Mutating an antibody Fv against a cyclophilin-like domain

The starting design was an antibody Fv set against a cyclophilin TM1367-like domain-containing protein from a Gammaproteobacteria bacterium. Every structure and every effect on binding described here was computed, and none was measured.

Target sequence: MKTLILKIGPISLVAELLDTPTAKEILKHVPFTSSVNTWGDEVYFDTPINVSKETNAKDIVEAGELAFWVEGSCIAIGFGPTPISQGNEIRLAAKTNIWGQSLTDVKLLSKAKDGDPVSVEIYDDSVHSD

Starting design: VH: EVQLVESGGGLVQPGGSLRLSCAASGFTISSYSMHWVRQAPGKGLEWVGALKTAGQTFYNSNLKSRFTISRDTSKNTVYLQMNSLRAEDTAVYYCARQFGSDGYMAFDYWGQGTLVTVSS VL: DIQMTQSPSSLSASVGDRVTITCRASESIVLFLSWYQQKPGKAPKLLIYNANTLQSGVPSRFSGSGSGTDFTLTISSLQPEDFATYYCKQSYSNLSTFGQGTKVEIK

The predicted pose of the binder on its target:
């Protein structure tokens, strides 16, 4: 099992990969760096990854789900309402591929600011596999 | 304050090459996606291409074989390499920063532009 | 590629008029549309992003609306400094595209 560490400004998220084409493609490009963008209670950042939209792509996500916005080649992480949300839903701007699950509380991302550095790296999961 | 200053424009013959520079101050270019936009005399704006923060580049479909965007983070400068130039490439070339605060891929700062004239 | 079509290409108006400019995308861009103002000899200036959010320092007489494929820029009471060319731009995909522009001229 592979896990990633997403260092997003002052926050580190440990992410577990799902078994999806998007997750496999992300793993091929790790490590990489990027920069934070925010949109309401959403952080997103550019990636070097190109994939096709998956048939189960969705725009309303659950907290902890890690999304990929195909048309922008961005990883997106919603942690609360965005400018287009109704009520307390986490609504992203487009249907996204869900590729992972954060093991770290994503509400910590409220501390990330536009322009903060991002790094995506393999987290050695050998300690956690047992 | 944020500033973008383009340079390197001038007169060049068809088939020639030219490298434009966009020097940035007031921010670190590797933290923002940087774009080139051109405007032929009396015409509208045309997006040329982008260098995204993760290093990937994207180009206007009609230009991608002839134009290359790169950066030198030590000089805080983004470049546009233009090859096999044609008369229709005559334009003012602007660099622009993709908005980082509450924005969603908008261009909040632009340089003053540099004129490229392709003429025999 | 996503094509952006502005209407009208030009218009004449008087100070105090309500002006509307439309922008249509060839496919849904959700809300990833921005509006720019450009005066002769100057670089463009961002007015509105995310379809309807005013950039800091932009007068409240400017407003944006729409989502999906149809978007509108409105100037509620045209001022002398508003005579310019206006462009929409989509950023839904990595391949941004501009509309062809709308020139607003004094009547």
């Amino acid at each position: 099992m592979k896990t990633l560490i997403l260092k997003i400004g002052p926050i580190s998220l440990v992410a577990e990969l799902l078994d999806t084409p998007t997750a496999k493609e992300i793993l091929k490009h790790v490590p990489f760096t990027s920069s934070v963008n925010t949109w309401g209670d959403e952080v997103y950042f550019d990636t070097p990854i190109n994939v096709s939209k998956e048939t189960n792509a969705k725009d309303i996500v659950e907290a902890g789900e890690l999304a990929f916005w195909v048309e922008g080649s961005c990883i997106a992480i919603g942690f609360g309402p965005t400018p287009i949300s109704q009520g307390n839903e986490i609504r992203l701007a487009a249907k996204t591929n869900i590729w992972g699950q954060s093991l770290t509380d994503v509400k910590l991302l409220s501390k990330a600011k536009d322009g903060d550095p991002v790094s995506v790296e393999i987290y050695d999961d050998s300690v956690h596999s047992d | 304050e944020v500033q973008l200053v383009e340079s390197g424009g001038g007169l060049v013959q068809p088939g020639g090459s030219l490298r434009l520079s966009c020097a940035a101050s007031g921010f670190t270019i590797s933290s923002y996606s940087m774009h080139w936009v051109r405007q032929a005399p009396g015409k509208g704006l045309e997006w040329v291409g982008a260098l995204k923060t993760a290093g990937q580049t994207f180009y206007n479909s009609n230009l991608k074989s002839r134009f290359t965007i790169s950066r030198d983070t030590s000089k805080n400068t983004v470049y546009l390499q233009m090859n096999s130039l044609r008369a229709e490439d005559t334009a003012v070339y602007y660099c622009a920063r993709q908005f980082g605060s509450d924005g969603y891929m908008a261009f909040d700062y632009w340089g003053q532009g540099t004129l490229v004239t392709v003429s025999s | 590629d996503i094509q952006m079509t502005q209407s009208p290409s030009s218009l004449s108006a008087s100070v105090g008029d309500r002006v509307t400019i439309t922008c249509r995308a060839s496919e849904s861009i959700v809300l990833f549309l921005s509006w720019y103002q450009q005066k002769p000899g100057k670089a463009p200036k961002l007015l509105i992003y995310n379809a309807n959010t005013l950039q800091s320092g932009v007068p409240s007489r400017f407003s944006g609306s729409g989502s999906g494929t149809d978007f509108t820029l409105t100037i509620s009471s045209l001022q002398p400094e508003d005579f310019a060319t206006y462009y929409c731009k989509q950023s839904y995909s990595n391949l941004s595209t501009f509309g062809q522009g709308t020139k607003v001229e004094i009547k």

Residues are numbered sequentially along each chain, without an antibody numbering scheme. Heavy-chain CDR-H1 and CDR-H2 lay against target S34, S35 and the stretch from D46 to P48, while CDR-H3 met the aromatic target residues W39, Y44 and W69. Light-chain CDR-L1 rested on target W69 and A93, and CDR-L3 ran along target E71, G72 and S73. Each design below was made from the best design so far and compared with it.

1. For binding to the target, heavy-chain K52->T / light-chain N50->I was predicted to be very harmful. Heavy-chain K52 in CDR-H2 had rested against target D46, and light-chain N50 in CDR-L2 had only grazed target W39. The variant could not be placed reliably on the target. Removing a positive charge beside an aspartate is a plausible cause, though the mutations were not tested separately. The starting design was kept.

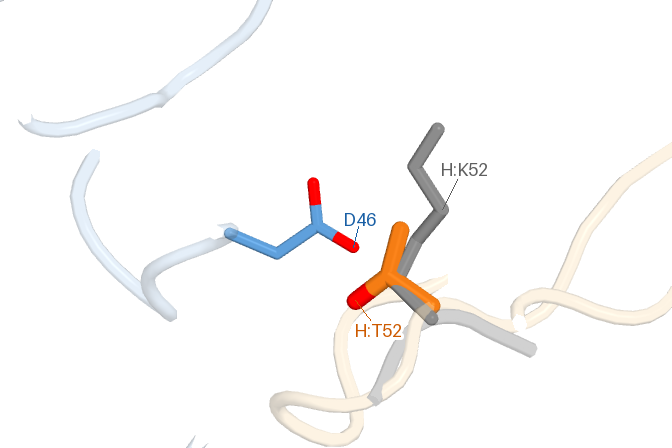
Heavy-chain K52->T beside target D46, with the old side chain in gray, the new one in orange and target residues in blue. The close-ups each come from a single predicted structure, whose polar contacts are dashed; a bond that most other predictions lack is treated as absent in the text.

2. The heavy-chain Q56->Y / heavy-chain G103->L / light-chain Y92->F variant was predicted to associate far more readily than the starting design. In CDR-H2, heavy-chain Q56 had touched only target P48, whereas the tyrosine spread across D46, T47 and P48 and hydrogen-bonded to the backbone of T33. Heavy-chain L103 in CDR-H3 gave up the glycine's backbone bond to target Y44 and just brushed W39. Light-chain F92 in CDR-L3 stayed against target E71 and A94 but lost the hydroxyl's bond to E71.

The Fv also shifted, bringing heavy-chain A54 onto target S34 and heavy-chain F58 onto target S73, and breaking hydrogen bonds from heavy-chain S31, S33 and T53. The tyrosine's broad contact is an attractive explanation, but its share is unknown. All three mutations were carried forward.

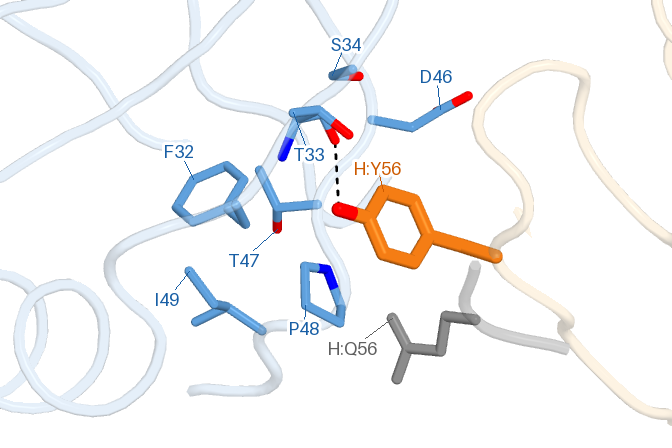
Heavy-chain Q56->Y with target T33, D46, T47 and P48.

3. Following heavy-chain L103->S / light-chain N94->Q, the Fv was expected to bind about as tightly as the best design so far. The serine gave up only a marginal contact with target W39. In CDR-L3, light-chain Q94 kept the asparagine's bonds to the backbone of target E71 and G72, and exchanged a hydrogen bond to S73 for one to D46. Heavy-chain K52 lost a salt bridge with target D46, while heavy-chain S101 gained a bond to target D114. Gains and losses may have cancelled, and neither mutation was kept.

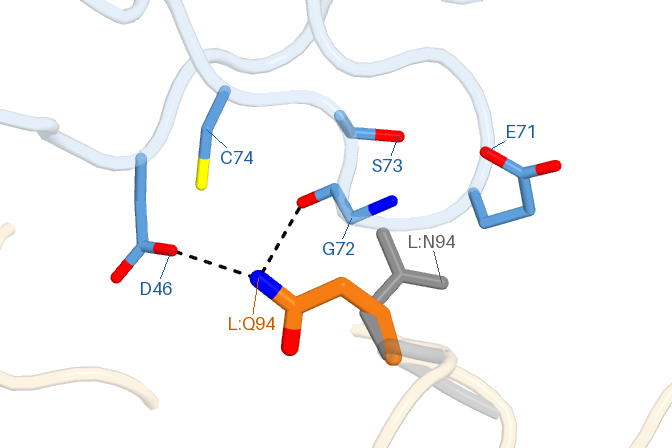
Light-chain N94->Q with target D46, E71, G72 and S73.

4. Basically, light-chain F92->L / light-chain N94->S pushed predicted binding downward. The leucine lay against target W69 and E71 but no longer reached A94. The serine preserved the bonds to the target backbone, yet lost the packing on G72 and the hydrogen bond to S73. Both side chains were smaller than before, so CDR-L3 probably filled this surface less well. The variant was set aside.

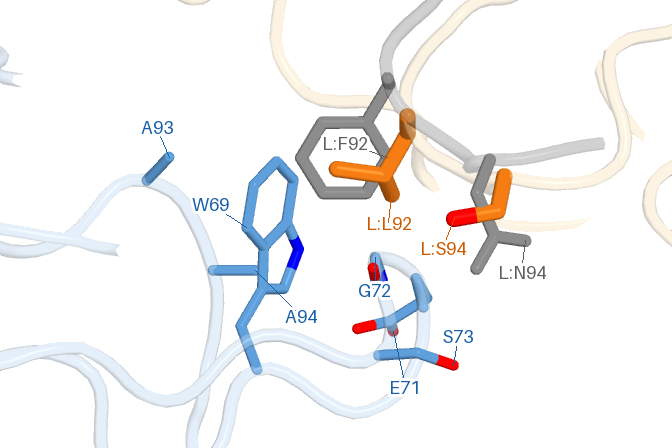
Light-chain F92->L / light-chain N94->S with target W69, E71, G72, S73 and A94.

5. For binding, light-chain F32->Y / light-chain N94->D was computed to be strongly detrimental. Light-chain F32 in CDR-L1 had lain against target W39 and A93, and light-chain N94 along target E71 to S73. No dependable binding position emerged for the variant, which was dropped. A hydroxyl may have been unwelcome in the nonpolar patch, or the aspartate may have been repelled by target E71.

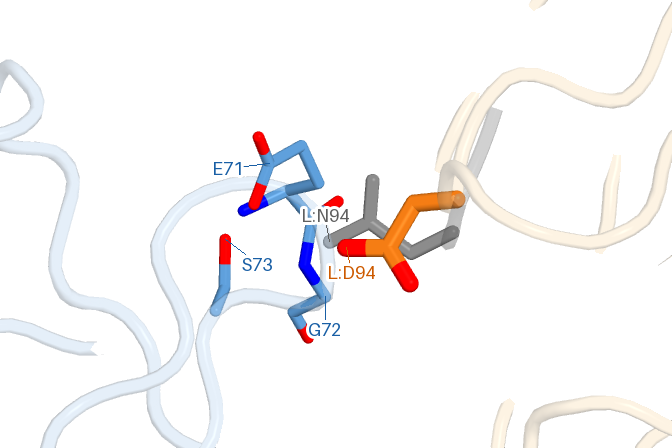
Light-chain N94->D with target E71, G72 and S73.

6. The heavy-chain F58->Y / light-chain E27->F / light-chain S93->N variant was predicted to associate far less readily than the best design so far. Heavy-chain F58 in CDR-H2 had rested on target S73. Light-chain E27 in CDR-L1 had sat near the like-charged target E71, which light-chain S93 in CDR-L3 only skimmed. Removing that repulsion might have been expected to help, but the variant had no trustworthy placement and was discarded. The earlier contacts did not reveal why.

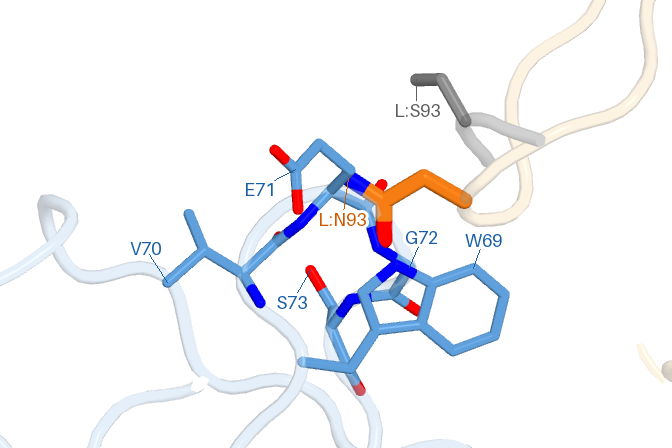
Light-chain S93->N near target E71, G72 and S73, with the variant laid onto the earlier design's pose.

7. Following heavy-chain Y56->L / heavy-chain S101->D / light-chain F92->Q, the Fv was expected to bind much less tightly. Two rings were removed, one from target D46 to P48 and one from target E71 and A94, along with the hydroxyl available to bond with target T33. Heavy-chain S101 in CDR-H3 had made no lasting contact. The variant's position was too uncertain to read, so the lost rings remained only a likely cause. Nothing was carried forward.

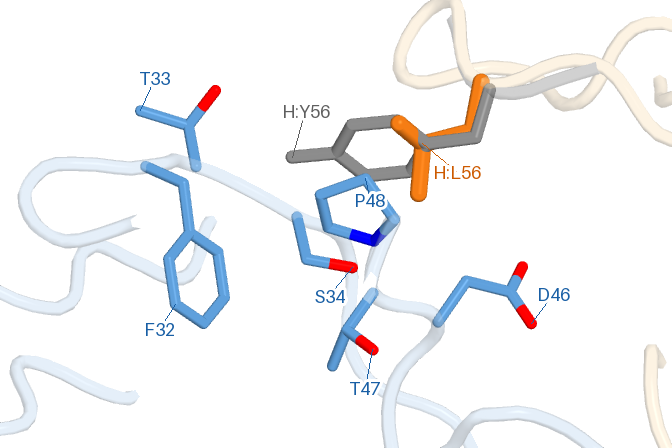
Heavy-chain Y56->L near target T33, D46, T47 and P48, with the variant laid onto the earlier design's pose.

8. Heavy-chain F58->L / light-chain S93->N pushed predicted binding sharply downward. The replaced residues had lain on target S73 and at the edge of target E71, and again no reliable complex emerged. Like design 6, this one both replaced heavy-chain F58 and introduced light-chain N93, so either change could have accounted for both results. The best design so far stood.

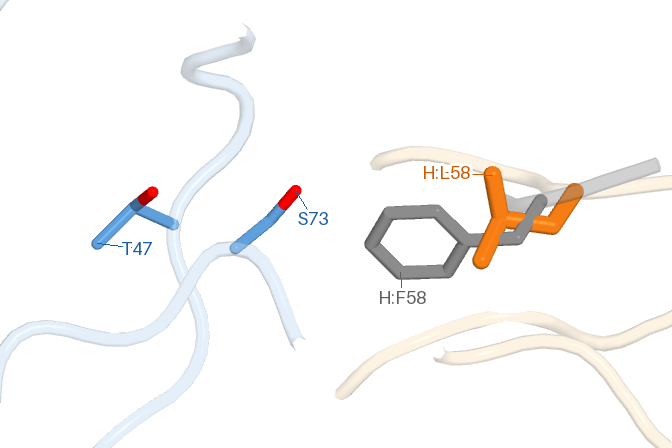
Heavy-chain F58->L with target T47 and S73.

9. For binding to the target, heavy-chain Y56->R / heavy-chain L103->G / light-chain F92->Y was predicted to be very harmful. The arginine still touched target P48 and hydrogen-bonded to S73 and the backbone of I49, but left T33, D46 and T47. The glycine held no contact, while light-chain Y92 lay on target W69, E71 and A94. The Fv shifted, regaining some original contacts with target S34 and S35 but losing the heavy-chain K52 salt bridge and the packing of heavy-chain A54 and F58. New hydrogen bonds apparently did not make up for these losses, and the variant was dropped.

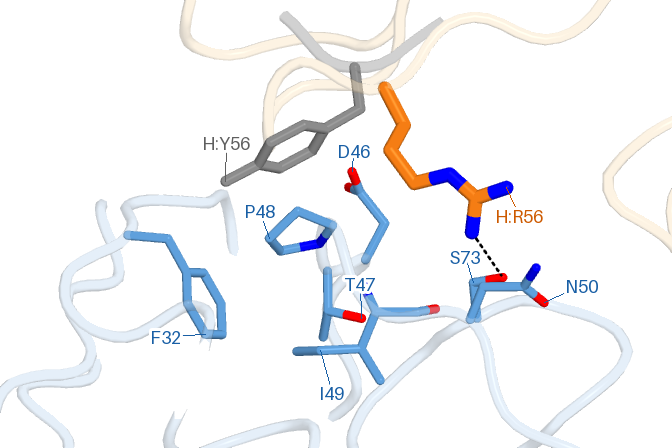
Heavy-chain Y56->R with target D46, T47, P48, I49 and S73.

10. The heavy-chain S33->D / heavy-chain M105->R variant was predicted to associate more readily than the best design so far. By this stage, neither original residue had a stable hold on the target. The arginine in CDR-H3 lay against target W69, a sensible pairing because its long chain and flat, charged tip suit an aromatic face. The aspartate in CDR-H1 sat near target D46, a like-charge pairing that offered no explanation for the gain. Both mutations were carried forward, their separate effects unknown.

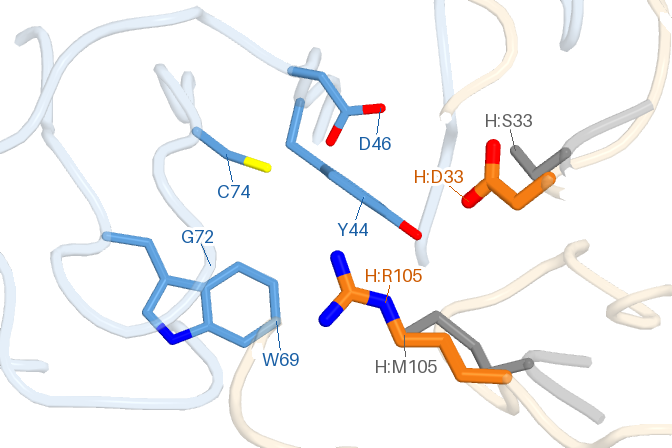
Heavy-chain S33->D / heavy-chain M105->R with target Y44, D46 and W69.

11. Following heavy-chain I29->V / light-chain L31->F, the Fv was expected to bind more tightly. Heavy-chain position 29 in CDR-H1 had no persistent target contact either way. In CDR-L1, light-chain L31 had merely brushed target I84, whereas the phenylalanine settled against W39, I84 and A93. Neighboring light-chain F32 also gained contact with target W69. Fuller coverage of this hydrophobic patch was the likelier explanation, although it was not isolated. This became the best design so far.

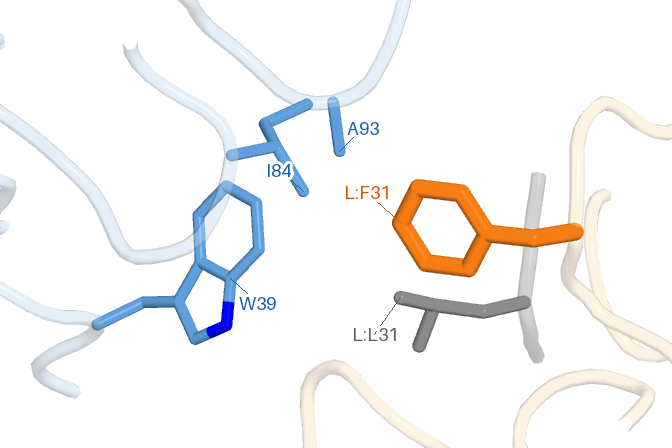
Light-chain L31->F with target W39, I84 and A93.

12. Basically, light-chain F31->I / light-chain S93->R drove predicted binding steeply downward. The isoleucine only grazed target I84, much as the original leucine had, and light-chain F32 came off target W69. The arginine lay against target E71 without forming a salt bridge. Read alongside design 11, this suggested that light-chain position 31 needed the reach of a ring, though the arginine may also have contributed. Neither mutation was kept.

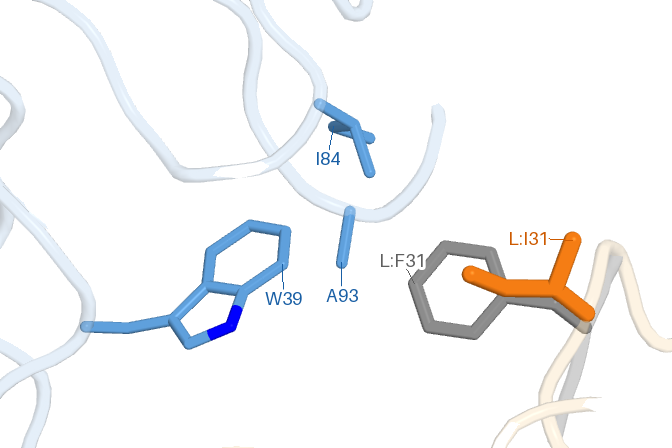
Light-chain F31->I with target W39, I84 and A93.

13. For binding, heavy-chain Y56->R / heavy-chain L103->G was computed to be severely damaging. Heavy-chain L103 had by now settled onto target W39, Y44 and W69, with a backbone bond to Y44, and the glycine kept none of this. Heavy-chain R56 again reached target P48 and I49 while abandoning T33, D46 and T47. A new salt bridge from heavy-chain R105 to target D46 did not compensate, probably because so much packing was lost. The variant was discarded.

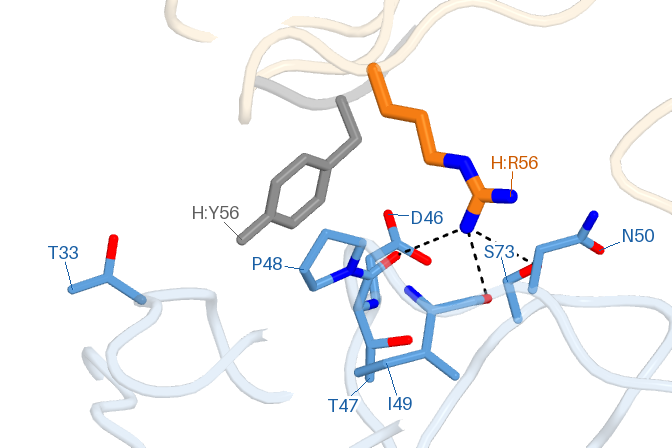
Heavy-chain Y56->R with target T33, D46, T47, P48 and I49.

14. The heavy-chain T53->I / heavy-chain L103->M variant was predicted to associate about as readily as the best design so far. Heavy-chain position 53 in CDR-H2 stayed at the fringe of the interface, near target S35. The methionine covered target W39, Y44 and W69 and also reached A93, although the backbone bond to Y44 disappeared. One flexible hydrophobic side chain seemed able to stand in for another here. The threonine and leucine were retained.

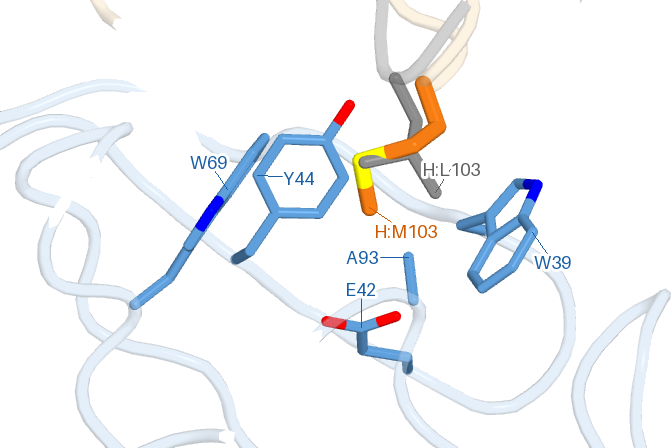
Heavy-chain L103->M with target W39, Y44, W69 and A93.

15. Following heavy-chain Y56->W / heavy-chain R105->I, the Fv was expected to bind far less tightly. The tryptophan still covered target D46, T47 and P48 but made no bond to T33, and the isoleucine did not hold target W69. Heavy-chain K52 and A54 and light-chain F31 also lost packing contacts. The tyrosine's hydroxyl, the arginine's reach or both may have mattered, and the variant was not taken further.

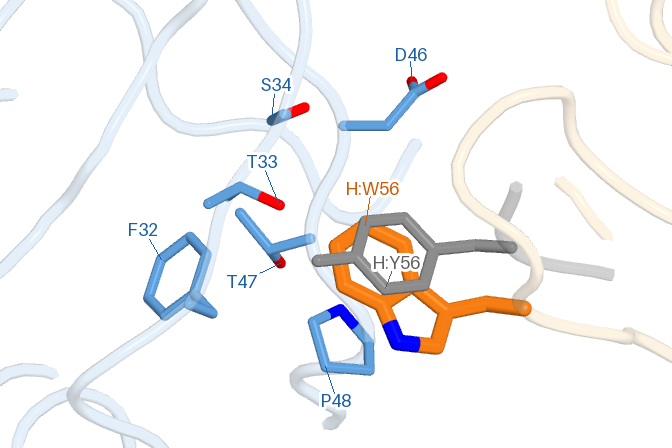
Heavy-chain Y56->W with target T33, D46, T47 and P48.

16. Heavy-chain D102->L / heavy-chain Y104->V / light-chain F92->V pushed predicted binding far downward. In CDR-H3, heavy-chain position 102 merely traded a glancing contact with target Y44 for one with W39, while heavy-chain V104 lost the tyrosine's hydrogen bond to target W39. Light-chain V92 only skimmed target W69 and E71, where the phenylalanine had packed, and light-chain F31 came away from target W39 and A93. The valines were probably too short to replace the rings, and the mutations were dropped.

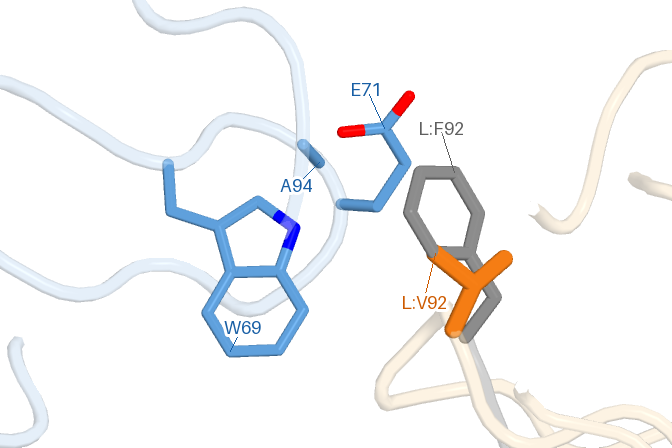
Light-chain F92->V with target W69, E71 and A94.

The best design overall was design 11, which had a confidently modelled interface and was predicted to bind far better than the start. It carried heavy-chain I29->V / S33->D / Q56->Y / G103->L / M105->R and light-chain L31->F / Y92->F.

Final design: VH: EVQLVESGGGLVQPGGSLRLSCAASGFTVSSYDMHWVRQAPGKGLEWVGALKTAGYTFYNSNLKSRFTISRDTSKNTVYLQMNSLRAEDTAVYYCARQFGSDLYRAFDYWGQGTLVTVSS VL: DIQMTQSPSSLSASVGDRVTITCRASESIVFFLSWYQQKPGKAPKLLIYNANTLQSGVPSRFSGSGSGTDFTLTISSLQPEDFATYYCKQSFSNLSTFGQGTKVEIK

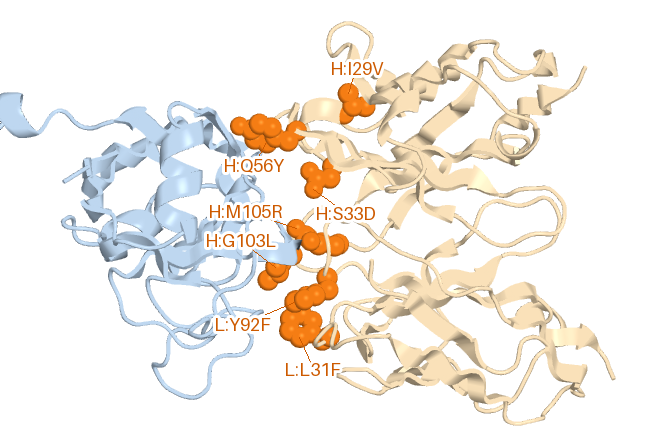
The whole final complex, with the target in pale blue, the Fv in pale orange and side chains that differ from the start as orange spheres.

The predictions favored broad packing on the target's hydrophobic surface at W39, Y44, W69, I84, A93 and A94. This came from phenylalanines at light-chain 31, 32 and 92, leucine or methionine at heavy-chain 103, and arginine at heavy-chain 105, with heavy-chain Y104 hydrogen-bonding to target W39. Around target D46, they favored lysine at heavy-chain 52 and tyrosine at heavy-chain 56, whose ring covered target D46 to P48 while the residue bonded to the T33 backbone. Along target E71 to S73, they favored heavy-chain F58, a small serine at light-chain 93, and asparagine or glutamine at light-chain 94.

The changes to avoid, on these predictions, were shrinking the interface rings, replacing heavy-chain Y56 or F58, removing the charge of heavy-chain K52, and placing aspartate at light-chain 94. Since every design combined mutations, each of these preferences remains an inference from changes made together.